An arginine on one helix of the target, a galactokinase family protein from Bacilli, offered a binder both a charged tip for polar partners and a long stem for nonpolar packing. The binder was a 71-residue miniprotein. Every structure and binding outcome here came from computation, not experiment.

Target sequence: MTQHLTTEALRKDFLAVFGQEADQTFFSPGRINLIGEHTDYNGGHVFPAAISLGTYGAARKRDDQVLRFYSANFEDKGIIEVPLADLKFEKEHSWTNYPKGVLQFLQEAGHVIDKGFDFYVYGNIPNGAGLSSSASLELLTGVVAEHLFDLKLDRLDLVKIGKQTENNF

Starting binder: ETNYEKAQKIADRLAKQLDATEVELMQDEDGNIAAELILKKETTDVNDPDNVQVLYEDKKGRPVLFIAFNL

The two are predicted to dock like this:
């Protein structure tokens, strides 16, 4: 059974968790998709990209001021609800401190984020490896926020926000 | 070789590999470097393990690869 995650599958999983369709999906690749021992990739084979390794995201803007975070990597934590007014680090909020940090730094930079959103995250990199996983989640969150709230971010502001979150939150 | 030149090589390689229609490389005064590639079609087959990337659809419906360089 492949672990390939299509846009369709991601949207279906989002709908099952949040009860509403995602507005958009996002993907942060984590490493090169290498085909094991060599195959001649022009010789009549197509290896499906059965494993596009990275961090998948799906999001939907809400009409209230609640953030709802869910990760398929942490199913037992369920949906973690965070009030938009309360973007401080909290140990019990676990992995969601990374997107909270990004949102806090965006607001501190003067960007208007005035509603919550539903955010589904799934990483398929084995063991959820390291700092590159947090960096991917941080960048994903910045792009999600830009899209949902029509922010006018300088492309380099996304780089800065990720570094600030990684270093200071 | 400067970090901008390294980033340019990576962006050009990915643009060729993905058949990108537009490529923009950017740097600020602090040395942060990013690239934006406009693609012809959706893909998940992009990887550069030294840099952080996001694939998404822009407001015009175009597939975009954004790269935050870590050089």
């Amino acid at each position: 059974m492949t672990q390939h995650l299509t846009t369709e599958a991601l949207r279906k999983d989002f709908l099952a968790v949040f009860g509403q369709e995602a507005d958009q999906t996002f993907f942060s690749p984590g490493r090169i998709n290498l085909i094991g021992e060599h195959t001649d990739y022009n010789g009549g084979h197509v290896f499906p990209a059965a494993i596009s390794l990275g961090t998948y995201g799906a999001a939907r803007k809400r009409d209230d001021q609640v953030l709802r975070f869910y990760s398929a990597n942490f199913e037992d934590k369920g949906i973690i609800e965070v009030p938009l007014a309360d973007l401080k680090f909290e140990k019990e909020h676990s992995w969601t401190n990374y997107p909270k940090g990004v949102l806090q730094f965006l607001q501190e930079a003067g960007h208007v984020i005035d509603k919550g959103f539903d955010f589904y995250v799934y990483g398929n990199i084995p063991n959820g490896a390291g700092l590159s996983s947090s960096a991917s989640l941080e960048l994903l969150t910045g792009v999600v926020a830009e899209h949902l709230f029509d922010l006018k971010l300088d492309r380099l502001d996304l780089v800065k926000i990720g570094k600030q979150t990684e270093n200071n939150f | 070789e400067t970090n901008y030149e390294k980033a340019q090589k990576i962006a050009d390689r990915l643009a060729k590999q993905l058949d990108a229609t537009e490529v923009e490389l950017m740097q600020d005064e602090d040395g942060n470097i990013a690239a934006e590639l406009i693609l012809k079609k959706e893909t998940t087959d992009v990887n550069d393990p030294d840099n952080v990337q996001v694939l998404y659809e822009d407001k015009k419906g175009r597939p975009v690869l954004f790269i935050a360089f870590n050089l």

In the starting model, that arginine, Arg155, formed a salt bridge with the binder's Glu36, hydrogen-bonded to Tyr56 and lay against Met26 and Phe66. The binder's third strand ran along the target strand containing Phe27, placing Val52 and Val54 against the helix that carried the target's Leu139. Each variant was made from, and compared with, the best design so far, called the incumbent.

## Variant 1: D28L, A68V

With D28L and A68V on the binder, predicted affinity fell far below that of the starting design. Asp28, on the first strand, had rested against the target's Leu156 and formed a salt bridge with Lys160, which leucine could not replace. Ala68, on the fourth, had only grazed the target's Leu139 and Val159. The variant could not be placed reliably, so lost charge pairing remained only a possible cause.

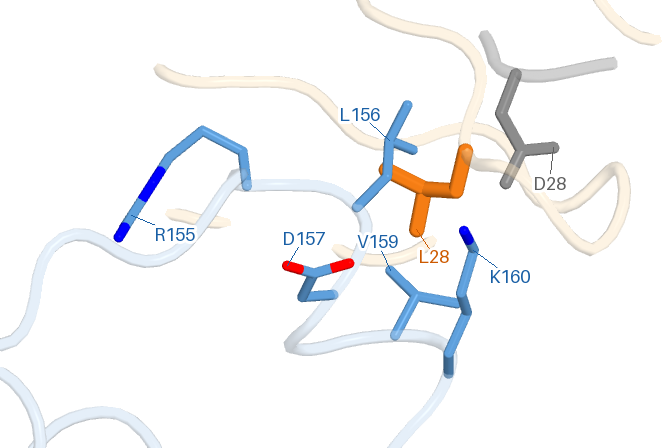
D28L overlaid on the earlier pose near the target's Leu156 and Lys160, with the old side chain gray, the new one orange and target residues blue. Throughout, dashed lines are the polar contacts of just the one model drawn; the text follows the consensus of the predictions, so the two can differ.

## Variant 2: L55F, E57G

L55F and E57G made predicted binding much weaker. Both third-strand positions had made backbone hydrogen bonds, Leu55 to the target's Phe27 and Glu57 to its Gln24, and Leu55 had also packed against Phe27 and Pro29. No dependable complex emerged. A bulkier ring or a flexible glycine might have disturbed the strand pairing.

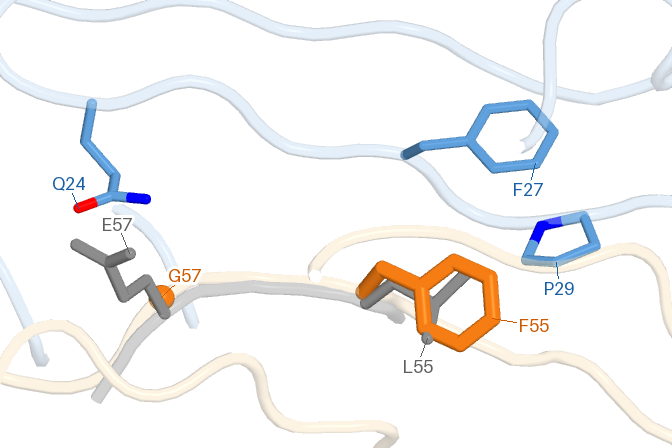
L55F and E57G beside the target's Gln24, Phe27 and Pro29.

## Variant 3: A34Y, T44M

The A34Y/T44M form was predicted to grip the target far less tightly. Ala34, on the second strand, had sat just within reach of the target's Leu156 and Val159, while the loop residue Thr44 had touched its Phe27 and hydrogen-bonded to Ser52. Tyrosine may have been a poor fit, and methionine lacked threonine's hydroxyl, but the variant's placement was too uncertain to test either idea.

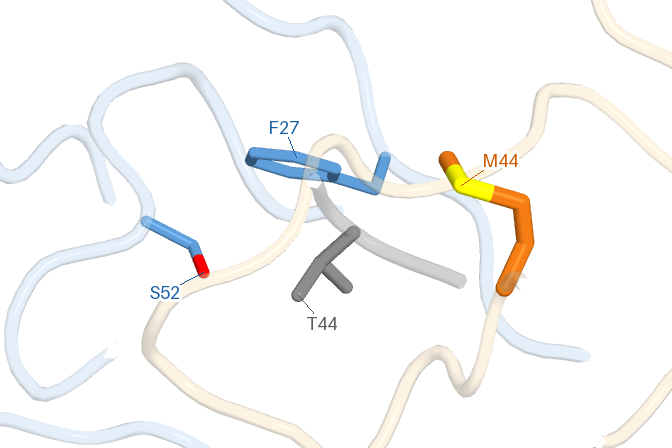
T44M overlaid on the earlier pose, with the target's Phe27 and Ser52.

## Variant 4: E29D, E42P, D50Q

With E29D, E42P and D50Q, predicted affinity increased, and this variant became the incumbent. All three positions lay in loops. Glu42 had brushed the target's Thr7, and none of the new residues made a steady contact, so contacts did not explain the gain. A stiffer loop or reduced negative charge might have contributed.

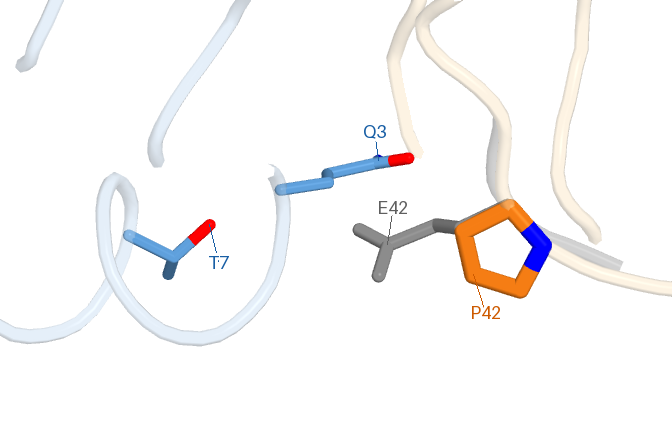
E42P with the target's Gln3 and Thr7.

## Variant 5: L65A, F66L

L65A and F66L made predicted binding stronger, and both were carried forward. On the fourth strand, position 65 had no steady target contact before or after. Leu66 kept phenylalanine's packing against the target's Leu139 and Arg155 but no longer reached Leu158. The binder's Ala34 now met Arg155, while Asp28 and Leu55 lost packing against the target's Leu156 and Phe27, respectively. The smaller Leu66 perhaps let the sheet settle differently, although its effect was not isolated.

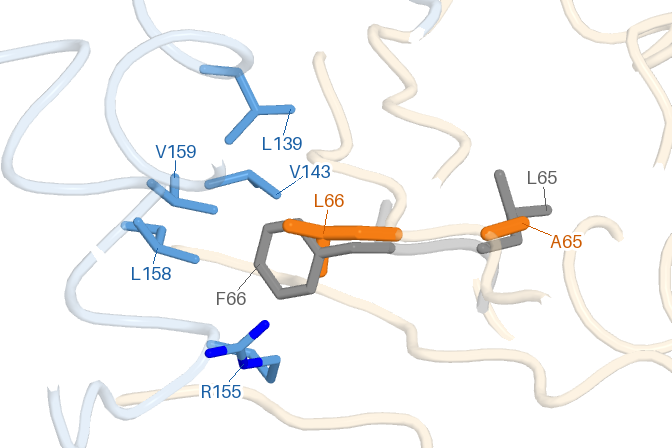
F66L and L65A with the target's Leu139, Arg155 and Leu158.

## Variant 6: N47V, V52N

The N47V/V52N form was expected to hold the target much less tightly. Val52 had packed against the target's Ala135, Ser136 and Leu139, which asparagine only skimmed, and the binder's Glu36 lost its salt bridge. In the loop, Val47 gained a contact with the target's Asn33. Placing a polar amide on a largely nonpolar patch plausibly outweighed that gain.

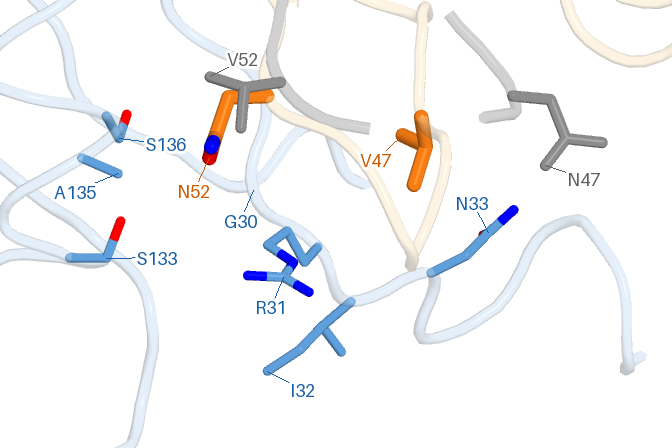
V52N and N47V with the target's Arg31, Asn33, Ala135 and Ser136.

## Variant 7: V46I, N47S, P49L

With V46I, N47S and P49L in one binder loop, computed affinity dropped sharply. Ile46 preserved valine's contact with the target's Pro29, and Ser47 lightly touched its Ile32 and Asn33. Leu49 packed against the target's Arg31, Ile32 and Asn33, a loop that proline had only grazed. These added contacts did not account for the loss, though removing proline may have loosened the binder's loop.

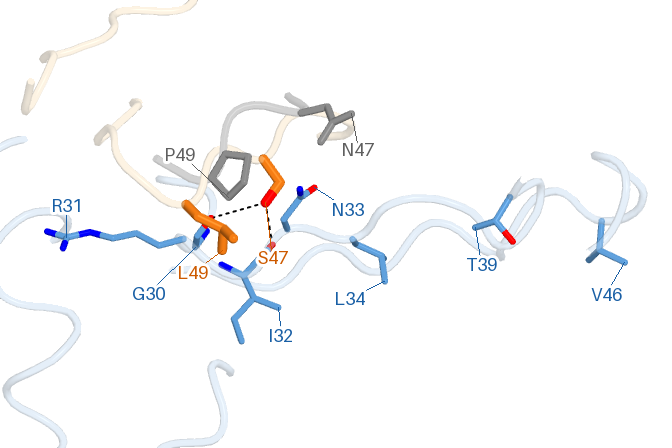
P49L and N47S beside the target's Arg31, Ile32 and Asn33.

## Variant 8: V52P, V54A, K59L

V52P, V54A and K59L made modelled binding far weaker. The valines had together covered the target helix from Ala135 to Val143, and the loop residue Lys59 had engaged the target's His147 and Asp150. No reliable arrangement was found. Proline removed a backbone hydrogen-bond donor, alanine removed nonpolar bulk and leucine removed a charge, any of which could have mattered.

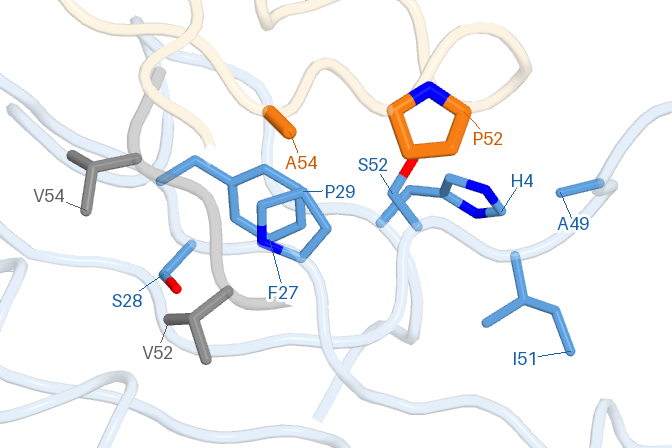
V54A and V52P overlaid on the earlier pose, with the target's Phe27, Ser28 and Pro29.

## Variant 9: D28L, E36N

The D28L/E36N form was predicted to grip much more loosely. In the incumbent, Asp28 only brushed the target's Leu156 and Lys160, whereas Glu36, on the second strand, still paired with Arg155. The variant had no trustworthy pose, but removing both acids opposite a positively charged helix face offered a reasonable explanation.

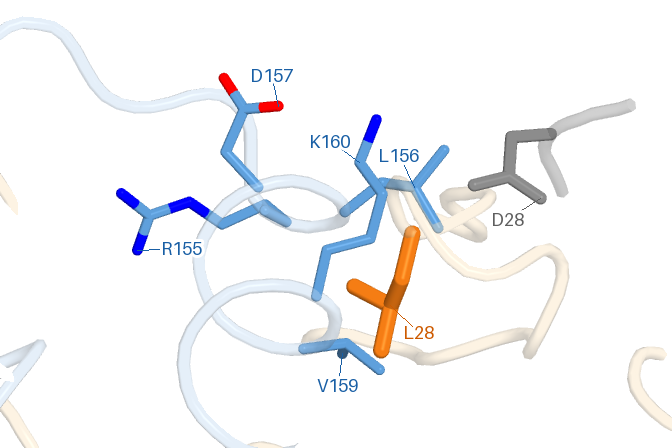
D28L overlaid on the earlier pose, with the target's Arg155, Leu156 and Lys160.

## Variant 10: A34S, P49E

With A34S and P49E, predicted affinity decreased greatly. Ala34 had rested on the target's Arg155, and Pro49 had lain at the edge of its Arg31 and Ile32. The new contacts could not be assigned with confidence. A partly buried hydroxyl or the loss of proline's rigidity might have been costly.

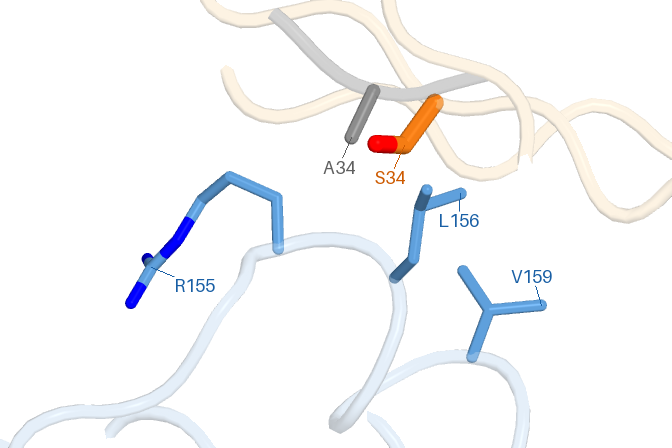
A34S with the target's Arg155, Leu156 and Val159.

## Variant 11: R13Q, A34T

R13Q and A34T made predicted binding much weaker. Position 13, in the binder's helix, made no steady target contact in either form. Thr34 kept alanine's contact with the target's Arg155 and added Leu156, but the binder shifted and its Met26 came away from Arg155. Tyrosine, serine and threonine had now all accompanied large losses, suggesting that position 34 suited a small nonpolar residue, though none was tested alone.

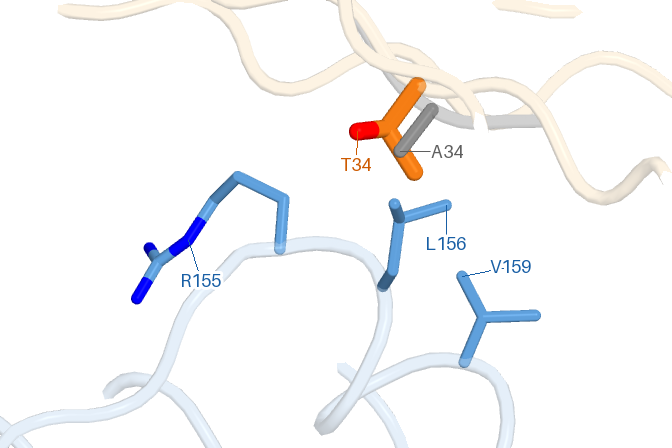
A34T with the target's Arg155, Leu156 and Val159.

## Variant 12: N47I, L55I

The N47I/L55I form was computed to hold the target far less tightly. Ile47, like the incumbent's asparagine, had no steady partner, and Ile55 retained both the backbone hydrogen bond to the target's Phe27 and the packing against Pro29. Elsewhere, Ala68 gained packing with the target's Val159 and Lys59 lost it with His147. These modest changes left the result unexplained.

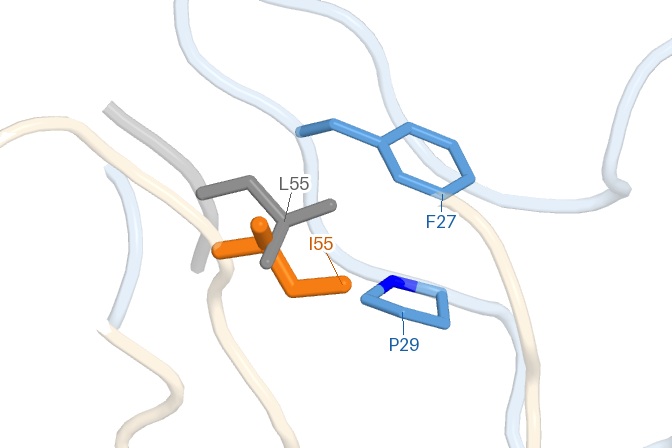
L55I beside the target's Phe27 and Pro29.

## Variant 13: P49S, L66F

With P49S and L66F, predicted affinity fell far below the incumbent's. Ser49, like proline, only skimmed the target loop around Ile32. The restored Phe66 reached the target's Leu158 and Val159 as well as Leu139 and Arg155, but Ala34 lost the Arg155 contact gained in variant 5. This reversal fitted a preference for leucine at position 66. However, every replacement of Pro49 had also accompanied a large loss, so either substitution could have been responsible.

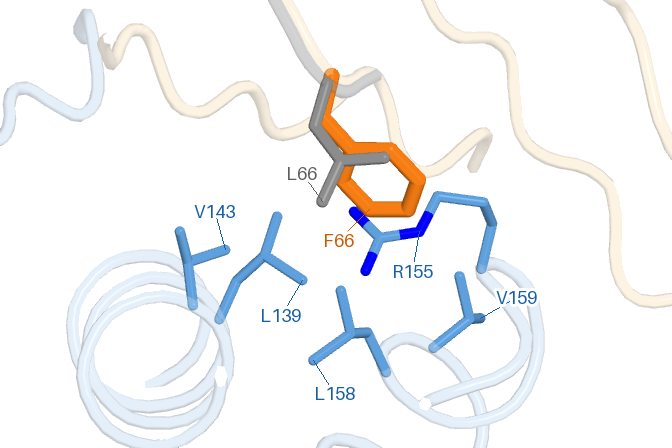
L66F with the target's Leu139, Arg155, Leu158 and Val159.

## Variant 14: Q53I, K59P

Q53I and K59P made predicted binding stronger, and both entered the incumbent. Ile53 kept glutamine's backbone hydrogen bond to the target's Ser28 and its packing against Pro29. Pro59 gave up lysine's contacts with the target's His147 and its salt bridge to Asp150, which were evidently dispensable here. Meanwhile, Leu55 moved its packing from the target's Pro29 to Phe27, Val52 reached Arg31, and Ala68 replaced Asn32 against Val159. Isoleucine's preference for strands or proline's restraint of the loop might have steadied the pairing edge.

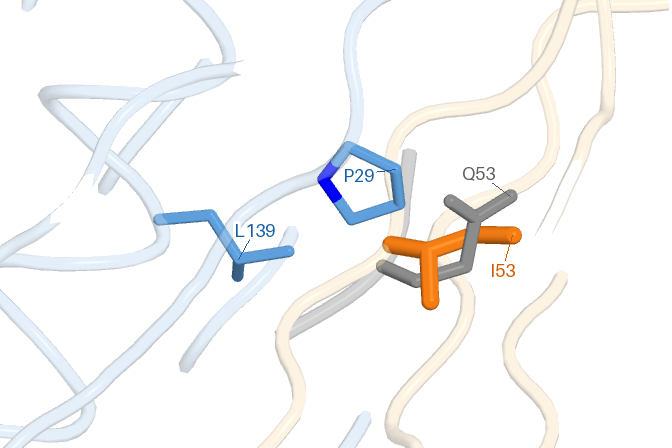
Q53I with the target's Pro29 and Leu139.

## Variant 15: E36A, T43V

The E36A/T43V form was predicted to grip the target much less firmly. Ala36 still touched the target's Arg155 but could not form glutamate's salt bridge. Position 43 made no steady contact either way, yet its loop neighbors Thr44 and Val46 lost packing against the target's Phe27 and Pro29. Together with variant 9, this suggested that the charge at position 36 mattered, without excluding an effect of the loop.

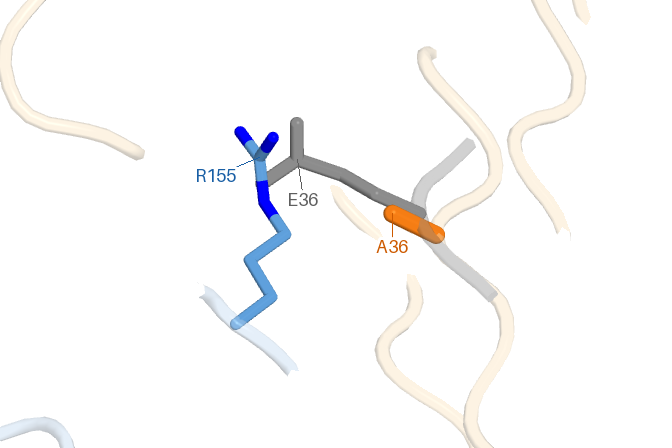
E36A with the target's Arg155.

## Variant 16: P42F, T43Y, N51G

With P42F, T43Y and N51G, modelled affinity decreased steeply. Neither aromatic residue found a steady partner, nor had its predecessor, and glycine lost Asn51's light touch on the target's Arg31. That arginine also lost packing from Val52 and a hydrogen bond that the backbone of Gln50 had by then acquired. Removing proline and adding glycine may have made the loop too flexible.

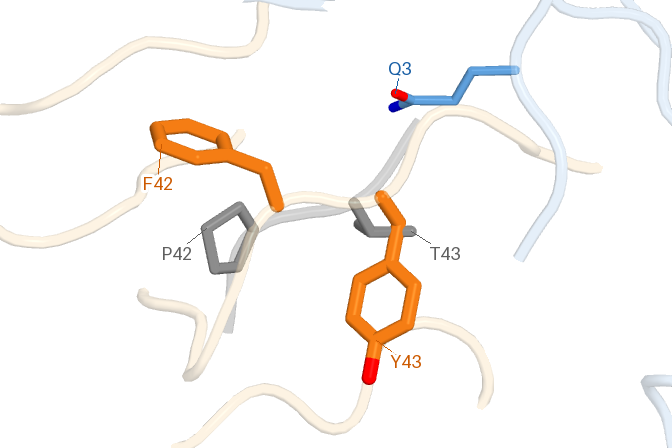
P42F and T43Y with the target's Gln3.

## Variant 17: Q27M, E57Q

Q27M and E57Q left predicted binding about the same, and the incumbent was retained. On the first strand, Met27 grazed the target's Leu156 just as glutamine had. Gln57 preserved the hydrogen bond to the target's Gln24, as expected for a contact made through the binder's backbone, which needed no side-chain charge.

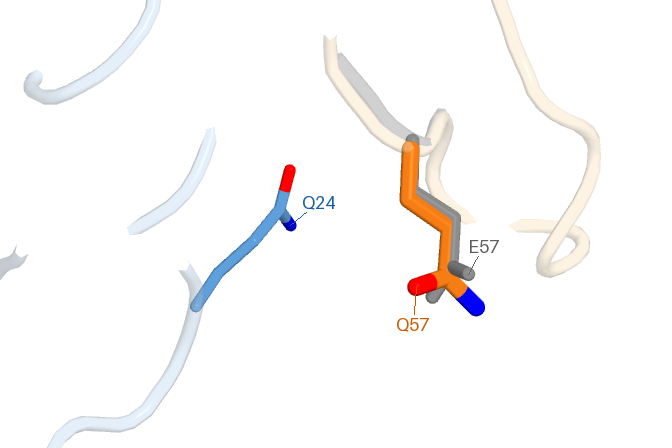
E57Q beside the target's Gln24.

## The resulting design

Variant 14 was the best overall, carrying E29D, E42P, D50Q, Q53I, K59P, L65A and F66L. It was predicted to bind far better than the starting design, with a confidently modelled interface.

Final binder: ETNYEKAQKIADRLAKQLDATEVELMQDDDGNIAAELILKKPTTDVNDPQNVIVLYEDPKGRPVALIAFNL

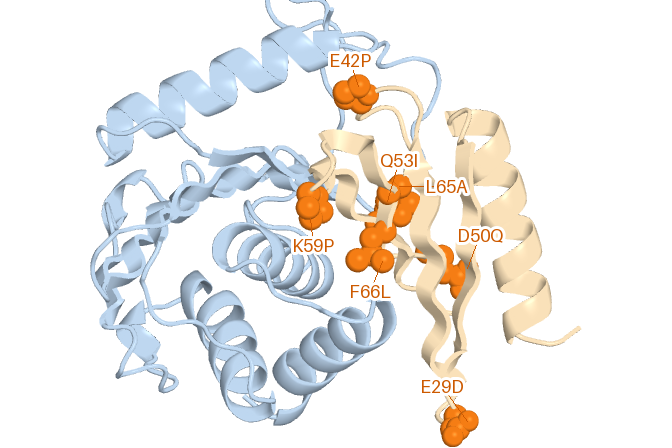
The final complex, with the target pale blue, the binder pale orange and side chains that differ from the start as orange spheres.

The predictions favored a binder strand whose backbone, at positions 53, 55 and 57, bonded to the target's Ser28, Phe27 and Gln24. Along it, nonpolar Val52 and Val54 covered the target helix around Leu139, Ile53 and Leu55 met Pro29 and Phe27, and aromatic Tyr56 packed against Phe26 and Val143 while hydrogen-bonding to Arg155. Around that arginine, they favored an acid at binder position 36, a small alanine at 34 and flexible nonpolar side chains at 26 and 66. At the edges, the binder's polar Asp28, Asn32 and Thr44 paired with the target's Lys160, Lys163 and Ser52.

Because substitutions always came in groups, each preference remained an inference. The predictions disfavored removing the acids at 28 and 36, enlarging Ala34, replacing Leu55, trading the strand valines for polar, smaller or strand-breaking residues, and giving up the loop prolines at 42 and 49. Extra contacts alone were a poor guide: the favored designs kept the strand paired, the nonpolar patch covered and the target's Arg155 matched in both shape and charge.